Mutations in a Nanobody Against a PadR-Family Transcriptional Regulator

Target, a PadR-family transcriptional regulator: MADDLLQGTLDLLVLKVLALGPLHGYGIAQRIRQVSKEVLQVQQGSLYPALHRLEKRGWLTASWEESETGRPAKFYKLSAKGRKQLAEEEKTWARMSAAIALILQSAE

Starting nanobody, numbered sequentially from its first residue: EVQLQASGGGLVQAGGSLRLSCAASGRTDDNNFTAWFRQAPGKEREFVTAIDTSGKYISYTDSVKGRFTISRDNAKNTVYLEMNSLKPEDTAVYYCATTTTPGEIDLPDESQFNYWGQGTQVTVSS

Predicted complex (target, then binder):
């Protein structure tokens, strides 16, 4: 299981990469690695529970589509509710990250 | 968890029809595949057909195309298999199964299906 800090961030990252278009589970993990320039490594044991959780909340929808290999793959996309949630989470992250940066830069 | 109940099997003459049902209970709101597999006496279990939760992705094995129709009623959490123009080689125990994998799936690979119902016997006499 990924650490709690990464897990708490994972939901936001999944919502963000899906804002660019639908992806299946492996594609989501690959996009997070690519956009983060390999800094963020997403384990399947963390990703699939997050996808299930976000789908249950109605923030993602999923459909089975044919992949480039000809097999059915479960593609996830951001729902309208998920887009609203992403916008709120981005604002919260901006405030939290700025606050954390102030603390980490403070002289002792 | 998901629990599956297959029903509707029976004895029918060649050329006849049957309708199988696969009723799901428990956690039924997942977006997954439901499939029918069958096992004839002395043979390995084989894939027959599958349908996703939306009803838009449907797959059939070649030997049943044009004769079998899979459908679903999401209000009843039930998947149906209409079997027409039945042949003696369709005689088998029919199982329904579902997968929960969020990735790519190889539908003929029964190991990718996590939940299985009890079988229902279909016998087609000549």
């Amino acid at each position: 299981m990924a650490d709690d800090l990464l897990q708490g961030t994972l939901d936001l990252l999944v919502l963000k990469v899906l804002a660019l278009g639908p992806l299946h589970g492996y594609g989501i993990a690959q996009r997070i690695r690519q956009v983060s320039k390999e800094v963020l490594q997403v384990q399947q044991g963390s990703l699939y529970p997050a996808l299930h959780r976000l789908e249950k909340r109605g923030w993602l929808t999923a459909s089975w589509e044919e992949s480039e290999t000809g097999r059915p793959a479960k593609f996830y996309k951001l729902s309208a509710k998920g887009r609203k949630q992403l916008a709120e989470e981005e604002k919260t992250w901006a405030r939290m990250s700025a606050a954390i940066a102030l603390i980490l830069q403070s002289a002792e | 968890e998901v629990q599956l109940q297959a029903s509707g099997g029976g004895l029918v003459q060649a050329g006849g029809s049957l309708r199988l049902s696969c009723a799901a209970s428990g956690r039924t709101d997942d977006n997954n595949f439901t499939a029918w597999f069958r096992q004839a006496p002395g043979k390995e279990r084989e894939f027959v057909t599958a349908i996703d939760t939306s009803g838009k992705y449907i797959s059939y094995t070649d030997s049943v195309k044009g004769r079998f129709t899979i459908s679903r009623d999401n209000a009843k959490n039930t998947v149906y298999l209409e079997m027409n123009s039945l042949k003696p080689e369709d005689t088998a125990v029919y199982y329904c199964a579902t997968t929960t994998t969020p990735g790519e799936i190889d539908l003929p690979d029964e190991s990718q299906f996590n939940y299985w119902g009890q079988g229902t016997q279909v016998t087609v006499s000549s």

The structures described here, and every gain, loss or absence of change in binding, are computational estimates and not laboratory measurements.

1. The first mutant carried four mutations: R27W, F33P, D52S and E104G. In the starting nanobody, R27 hydrogen-bonded to the target's H52 but sat close to the like-charged K56. F33 packed against W64 and P72, D52 lay against W64, and E104 hydrogen-bonded to S67 and T69 while touching A73. The mutant is expected to be a weaker binder, so the starting nanobody remained the working design. No reliable pose was predicted, so the new contacts cannot be read. One plausible factor is that glycine at 104 has no side chain with which to replace the glutamate's hydrogen bonds.

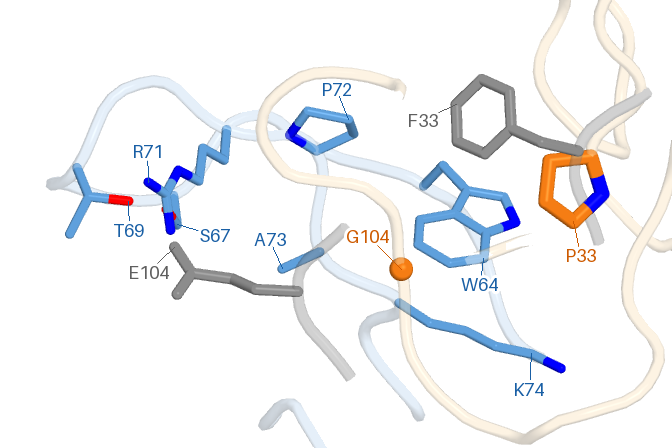
E104G and F33P, with old side chains in gray, new ones in orange and target residues, including W64, S67, T69 and P72, in blue; the mutant is laid onto the earlier design's pose. The close-ups each come from a single predicted structure, whose polar contacts are dashed; the description keeps to bonds found in a majority of the models.

2. The next mutant combined N32Q and P102L. N32 had made only slight contact with the target's W64, while P102 had packed against Y48 and Y76. This mutant is expected to be a much stronger binder, and both mutations were carried forward in a new working design. Q32 packed on W64 and hydrogen-bonded to K74, and L102 rested on Y48 and H52. Elsewhere, D30 gained a hydrogen bond to H52 and D106 packed on R71, although N31 lost its hydrogen bonds to A62 and K74, and G103 lost its backbone pairing with K74. Glutamine's extra length probably helped it reach K74, but the two mutations were not separated.

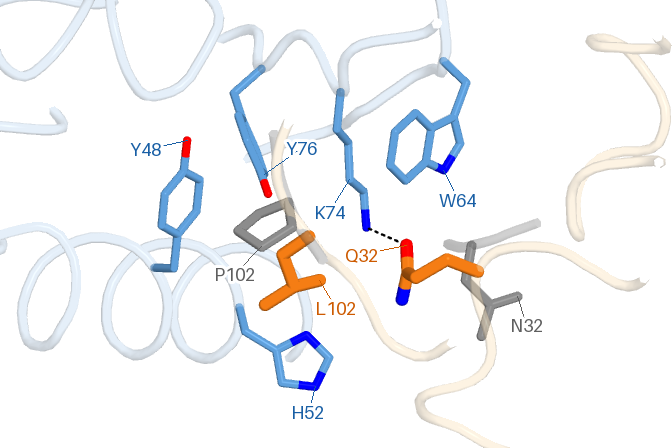
P102L and N32Q, drawn with the target's Y48, H52, W64, K74 and Y76.

3. G103R and Q112H were then made together. G103 had brushed several target residues, among them Y48, W64 and P72, and Q112 had no steady contact with the target. The mutant is expected to be a much weaker binder, and the working design stood. The whole pose shifted: R103 only grazed P72 and A73, T100 moved onto Y48, the backbone of L102 paired with that of Y26, and Y57 lost its packing on E65. A long, charged side chain in place of glycine may have disturbed the loop, though the pair does not prove it.

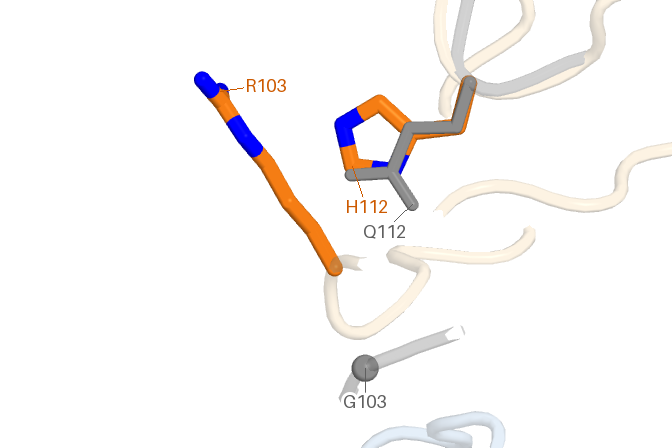
G103R and Q112H, with the old binder laid onto the new pose; no target residue lies close enough to be drawn.

4. Another mutant paired T101R with the same Q112H. T101 had touched W64 only lightly, and Q112 again had no steady target contact. The predicted binding was essentially unchanged, and neither mutation was kept. R101 touched W64 as lightly as the threonine had, H112 touched nothing steadily, and Y57 lost its packing on E66. Both positions seem to lie at the margin of the interface, which would explain the small effect.

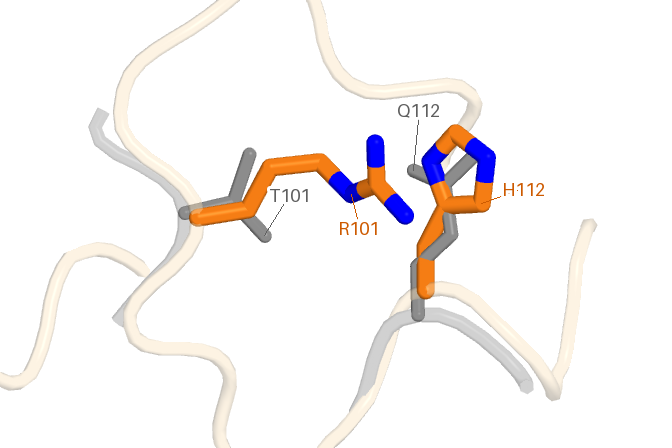
T101R and Q112H; no target residue lies close enough to be drawn.

5. D30F and D106S removed two acidic residues from the binder. D30 had hydrogen-bonded to the target's H52 and formed a salt bridge with its K56; D106 had packed on R71 and formed a salt bridge with it. The mutant is expected to be a weaker binder, and the working design was retained. F30 packed on H52, S106 made only faint contact with R71, and the neighboring D29 picked up a salt bridge with K56. The likely cost was the loss of negative charge facing basic target residues, only partly offset by D29.

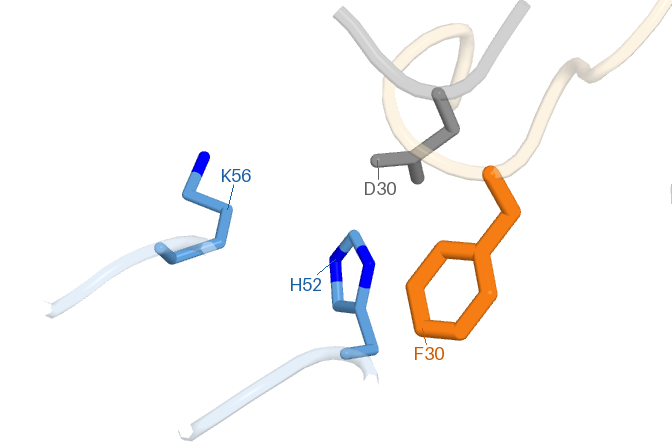
D30F, drawn with the target's H52 and K56.

6. Four mutations came together in the next mutant: K56R, T101R, G103R and P108S. The binder's own K56 and P108 had no steady target contact, while T101 and G103 had made only light ones. This mutant is expected to be a stronger binder, and all four mutations entered the working design. R103 now packed on Y48, R56 lightly touched A62 and S63, R101 still skimmed W64, and S108 stayed clear of the target. Q32 gained a hydrogen bond to W64, while E104 no longer packed on T69. The new contact between R103 and Y48 may have contributed, but G103R had also appeared in a much weaker mutant, so its effect seems to depend on its surroundings.

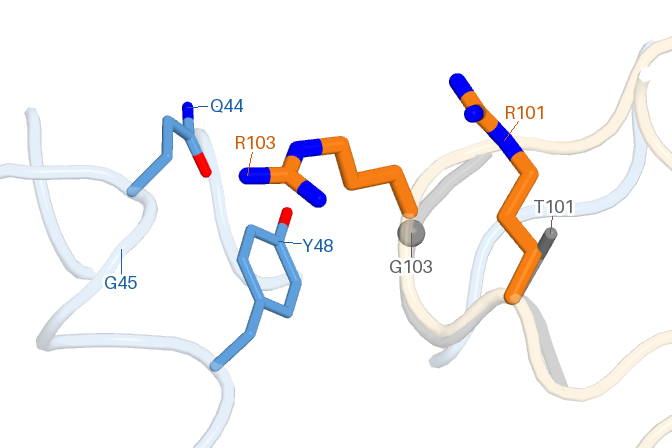
G103R and T101R, drawn with the target's Q44, G45 and Y48.

7. Q32F, D52T, Y57F and L102A followed. Q32 had packed on W64 and hydrogen-bonded to W64 and K74; D52 had also packed on W64. Y57 had spanned W64, E65, E66 and P72, and L102 had covered Y48 and H52. The mutant is expected to be a much weaker binder, and the working design was unchanged. With no trustworthy pose, the replacement contacts are unknown. Alanine offers less nonpolar surface than leucine, which may account for part of the loss.

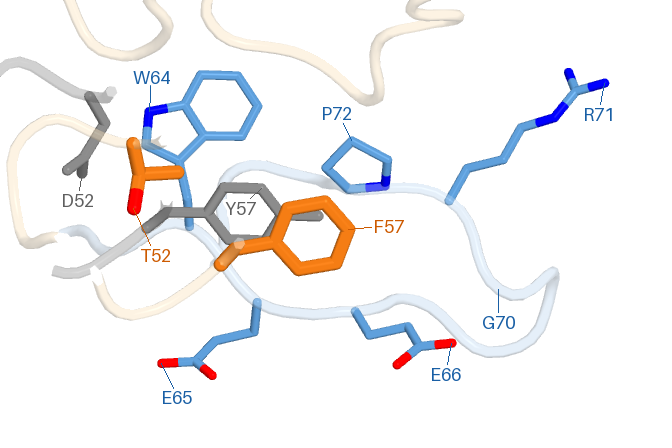
Y57F and D52T, drawn with target residues including W64, E65, E66 and P72.

8. In the mutant with Q32R and R103K, the first mutation replaced the glutamine bonded to W64 and K74, and the second replaced the arginine packed on Y48. It is expected to be a much weaker binder, and neither mutation was adopted. K103 kept its packing on Y48 and added a hydrogen bond to Q44, but R32 only brushed W64. N31 gained a hydrogen bond to W64, whereas D30 lost its hydrogen bond to H52 and L102 its packing there. A likely reason is repulsion between a positive R32 and the target's K74.

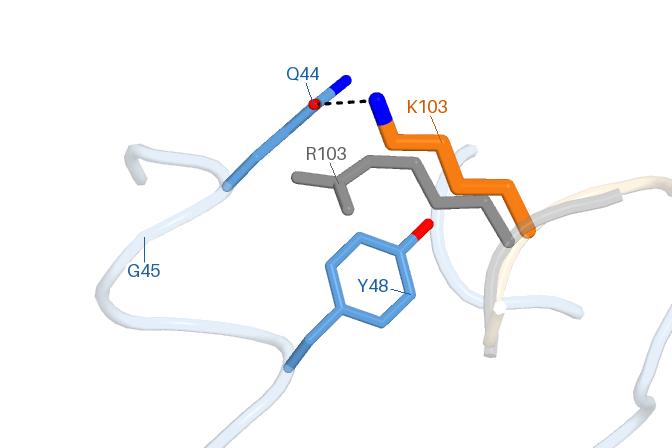
R103K, drawn with the target's Q44, G45 and Y48.

9. Q32N and R103D altered the same two positions, again replacing the glutamine's contacts with W64 and K74 and the arginine's packing on Y48. This mutant, too, is expected to be a weaker binder, and the working design stayed in place. N32 still packed on W64 but made neither hydrogen bond. D103 was busy: its side chain hydrogen-bonded to H24, Y48 and the backbone of Y26, and it packed on H24 and Y26. Meanwhile D30 lost both its hydrogen bond to H52 and its salt bridge with K56, and L102 left H52. The shorter asparagine probably could not reach as far as glutamine.

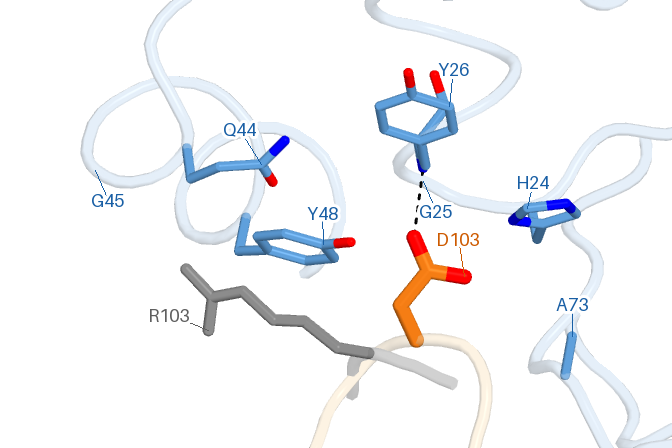
R103D, drawn with target residues including H24, Y26, Q44 and Y48.

10. F33Y and L107I were both conservative in size. F33 had packed on W64 and P72, and L107 on P72. The mutant is nevertheless expected to be a much weaker binder, so the working design was kept. The prediction gave no dependable pose. Tyrosine's added hydroxyl may sit poorly where a purely nonpolar ring had been, but the contacts cannot explain so large a drop.

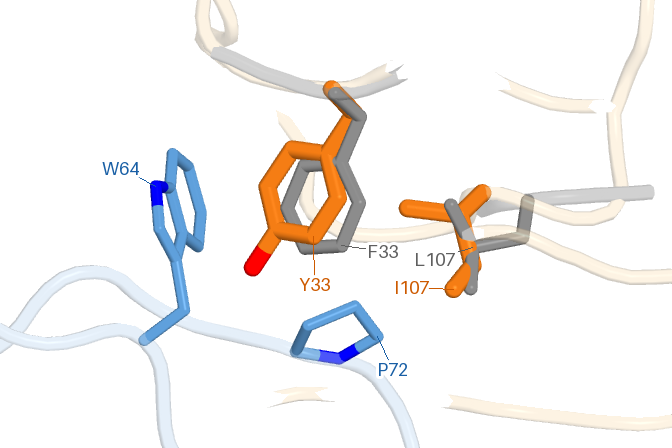
F33Y and L107I, with the mutant laid onto the earlier design's pose beside the target's W64 and P72.

11. The mutations D30G, D52Y, Y57F and I105L were made as a group. D30 had bonded to H52 and K56, D52 had packed on W64, and Y57 had covered W64, E65, E66 and P72. I105 had packed on W64 while its backbone paired with that of P72. The group is expected to make a much weaker binder, and none of it was retained. No contacts could be assigned with confidence. Glycine at 30 cannot supply the negative charge that had faced K56, which is one probable cost.

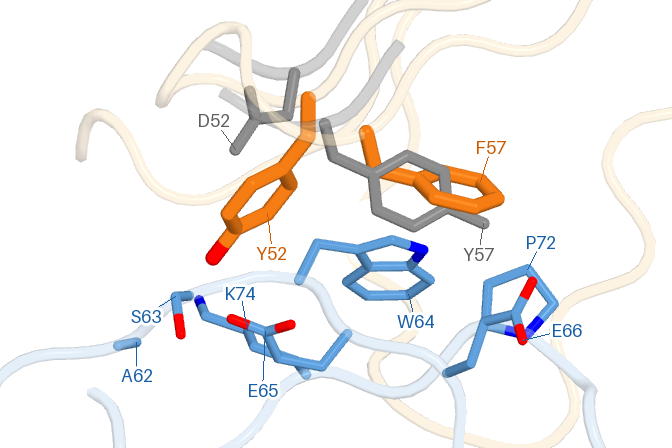
Y57F and D52Y, drawn with target residues including W64, E65, E66 and P72.

12. Q32Y, T34M, R101N and L102Y replaced the glutamine bonded to W64 and K74, a threonine without steady target contact, an arginine that skimmed W64, and the leucine packed on Y48 and H52. This mutant is expected to be a much weaker binder, leaving the working design as it was. Its pose was too uncertain to interpret. Tyrosine is considerably bulkier than leucine and may not have fitted in its place.

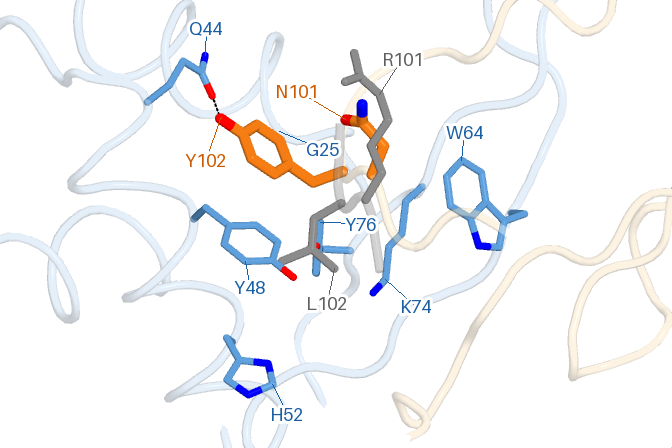
L102Y and R101N, drawn with target residues including Y48, H52, W64 and Y76.

13. F33L, L102D, R103I and L107H changed four residues in contact with the target: F33 on W64 and P72, L102 on Y48 and H52, R103 on Y48, and L107 on P72. The mutant is expected to be a much weaker binder, and the working design was not replaced. Again no firm pose emerged. Aspartate at 102 put a charge where a nonpolar side chain had packed, a plausible source of some of the loss.

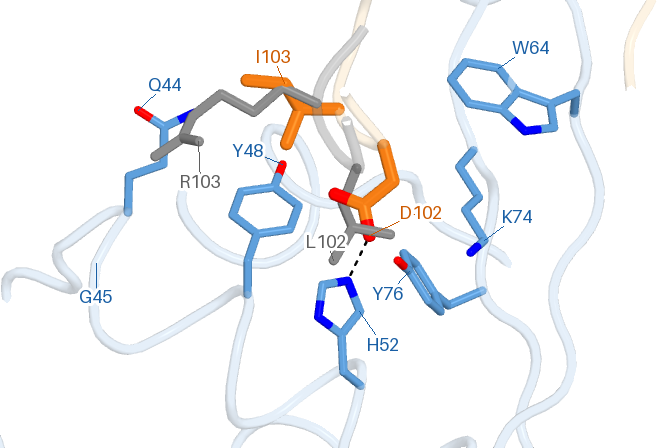
L102D and R103I, drawn with target residues including Q44, Y48, H52 and Y76.

14. D52A and R103Y acted on the aspartate packed against W64 and the arginine packed against Y48. The mutant is expected to be a much weaker binder, and both original residues were kept. Yet A52 still packed on W64 and Y103 still packed on Y48; the one noted loss was the hydrogen bond from Q32 to W64. Each mutation removed a charge, which may matter, but the contacts do not account for the size of the effect.

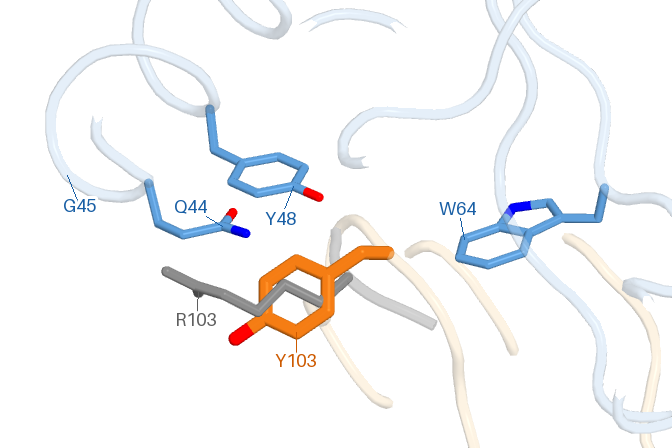
R103Y, drawn with the target's Q44, G45, Y48 and W64.

15. F33W, R101T, I105R and D106S were combined next. F33 had packed on W64 and P72, R101 had lightly touched W64, I105 had packed on W64 with its backbone paired to P72, and D106 had held R71 through packing and a salt bridge. The mutant is expected to be a much weaker binder, and the working design persisted. No convincing pose was obtained. Adding a positive charge at 105 while removing the negative one at 106 probably suited the nearby R71 badly.

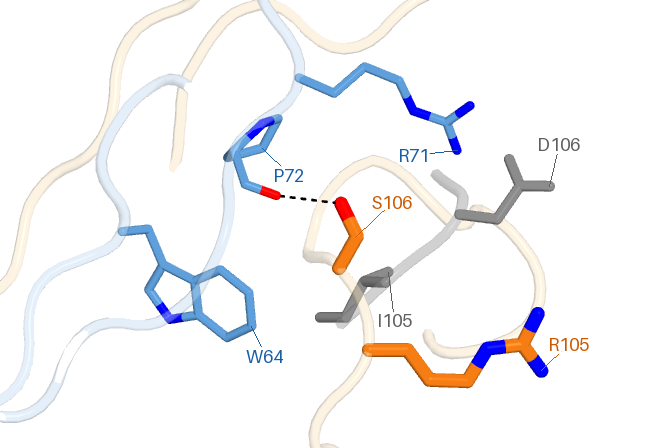
I105R and D106S, drawn with the target's W64, R71 and P72.

16. With L102P and R103D, the leucine on Y48 and H52 and the arginine on Y48 were both replaced. The mutant is expected to be a weaker binder, and neither mutation was carried forward. P102 and D103 both packed on Y48, but P102 did not reach H52. D30 lost its hydrogen bond to H52 and its salt bridge with K56, and Y57 lost its packing on E66. Proline's smaller side chain may explain the lost contact with H52.

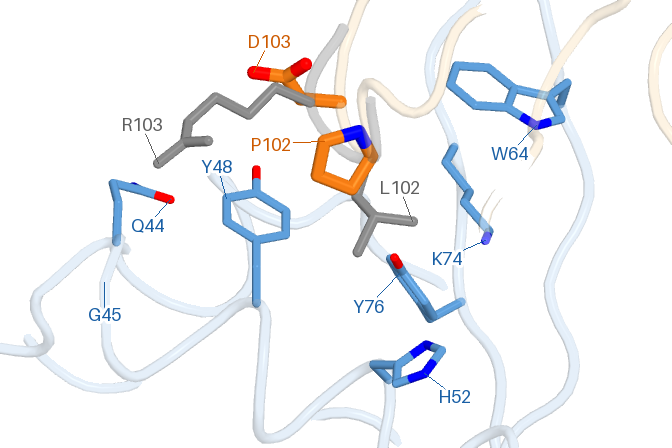
L102P and R103D, drawn with target residues including Q44, Y48, H52 and Y76.

17. Q32N, Y57K, E104L and L107I disturbed contacts across the binding surface: Q32 with W64 and K74; Y57 with W64, E65, E66 and P72; E104 with S67, T69, R71 and A73; and L107 with P72. The mutant is expected to be a much weaker binder, so the working design held. The new arrangement could not be predicted reliably. Leucine at 104 cannot form the side-chain hydrogen bonds that glutamate had made to S67 and T69, a likely contribution.

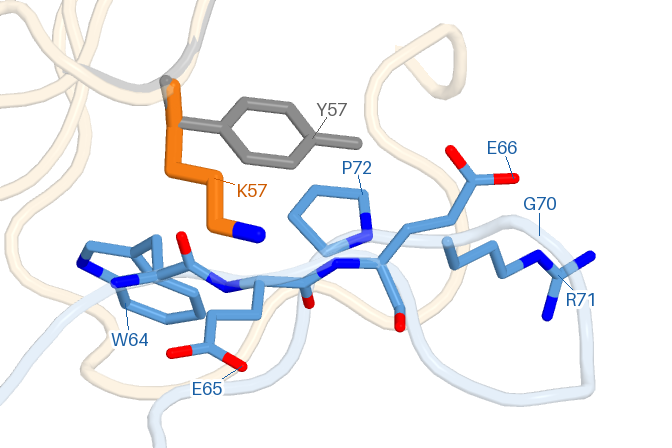
Y57K, with the mutant laid onto the earlier design's pose beside target residues including W64, E65, E66 and P72.

18. R101D and L102M changed an arginine that skimmed W64 and the leucine packed on Y48 and H52. The mutant is expected to be a weaker binder, and the working design was left intact. D101 touched W64 just as lightly, whereas M102 packed on Y48, L51, H52 and Y76, and D30 packed on H52. These contacts look broader, not poorer, and so do not explain the result.

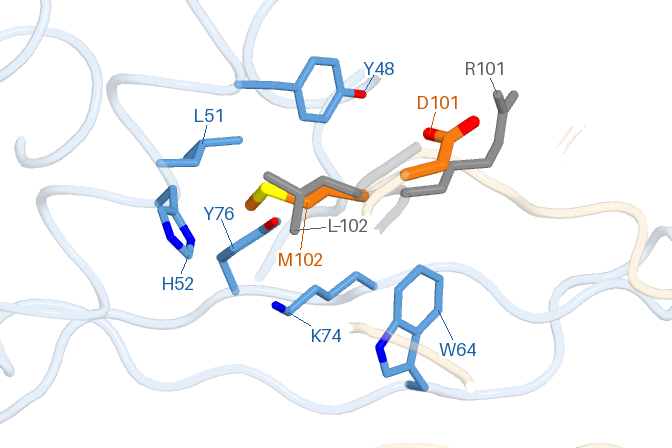
L102M and R101D, drawn with target residues including Y48, L51, H52 and Y76.

19. D30Q, Q32D, F33W and R101H replaced the aspartate bonded to H52 and K56, the glutamine bonded to W64 and K74, the phenylalanine on W64 and P72, and the arginine near W64. The mutant is expected to be a much weaker binder, and none of its mutations was accepted. It, too, lacked a dependable pose. Neutral glutamine at 30 could not maintain a salt bridge with K56, which may be part of the reason.

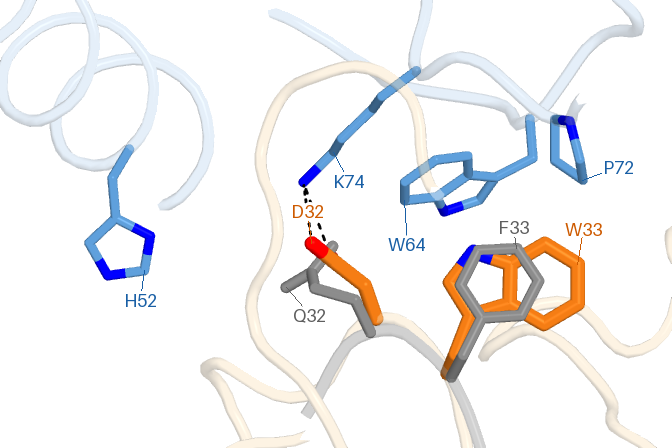
Q32D and F33W, drawn with the target's H52, W64, P72 and K74.

The best design overall was therefore the mutant from paragraph 6, which carried N32Q, K56R, P102L, T101R, G103R and P108S relative to the start. It is expected to be a much stronger binder than the starting nanobody, with moderate confidence in its predicted interface.

Final design: EVQLQASGGGLVQAGGSLRLSCAASGRTDDNQFTAWFRQAPGKEREFVTAIDTSGRYISYTDSVKGRFTISRDNAKNTVYLEMNSLKPEDTAVYYCATTTRLREIDLSDESQFNYWGQGTQVTVSS

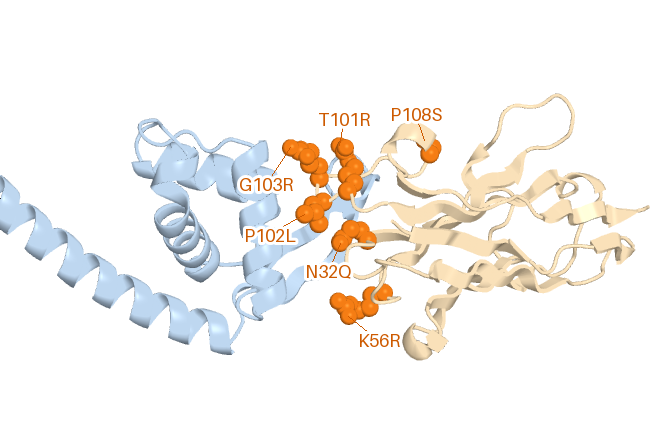
The whole final complex, with the target in pale blue, the binder in pale orange and the side chains that differ from the start shown as orange spheres.

Taken together, the predictions favor a binder that covers the target's W64 and P72 with nonpolar and aromatic side chains, and meets its basic residues with acidic ones. F33, Y57, I105 and L107 supplied most of the first kind of contact. Every mutant that altered any of them was predicted to be weaker, even when the substitution was as mild as phenylalanine to tyrosine or leucine to isoleucine. D30 and D106 supplied the second, facing K56 and R71, and E104 added hydrogen bonds to S67 and T69. Replacements that gave up these charges or hydrogen bonds are best avoided.

At 32, the predictions favor glutamine, which was long enough and polar enough to serve both W64 and K74; shorter, charged and aromatic replacements all appeared in weaker mutants. At 102, they favor leucine against Y48 and H52 over smaller, charged or bulkier side chains, although methionine's result remains unexplained. D52 is also worth keeping, for reasons its contact with W64 does not reveal.

Position 103 calls for more caution. Arginine there belonged to the best design, but also to a much weaker mutant in another setting. Once it was in place, lysine, aspartate, isoleucine and tyrosine all appeared in weaker mutants. Position 101, at the edge, tolerated arginine. Because the mutations were always made in groups, these preferences are inferences about positions, not measured contributions of single residues.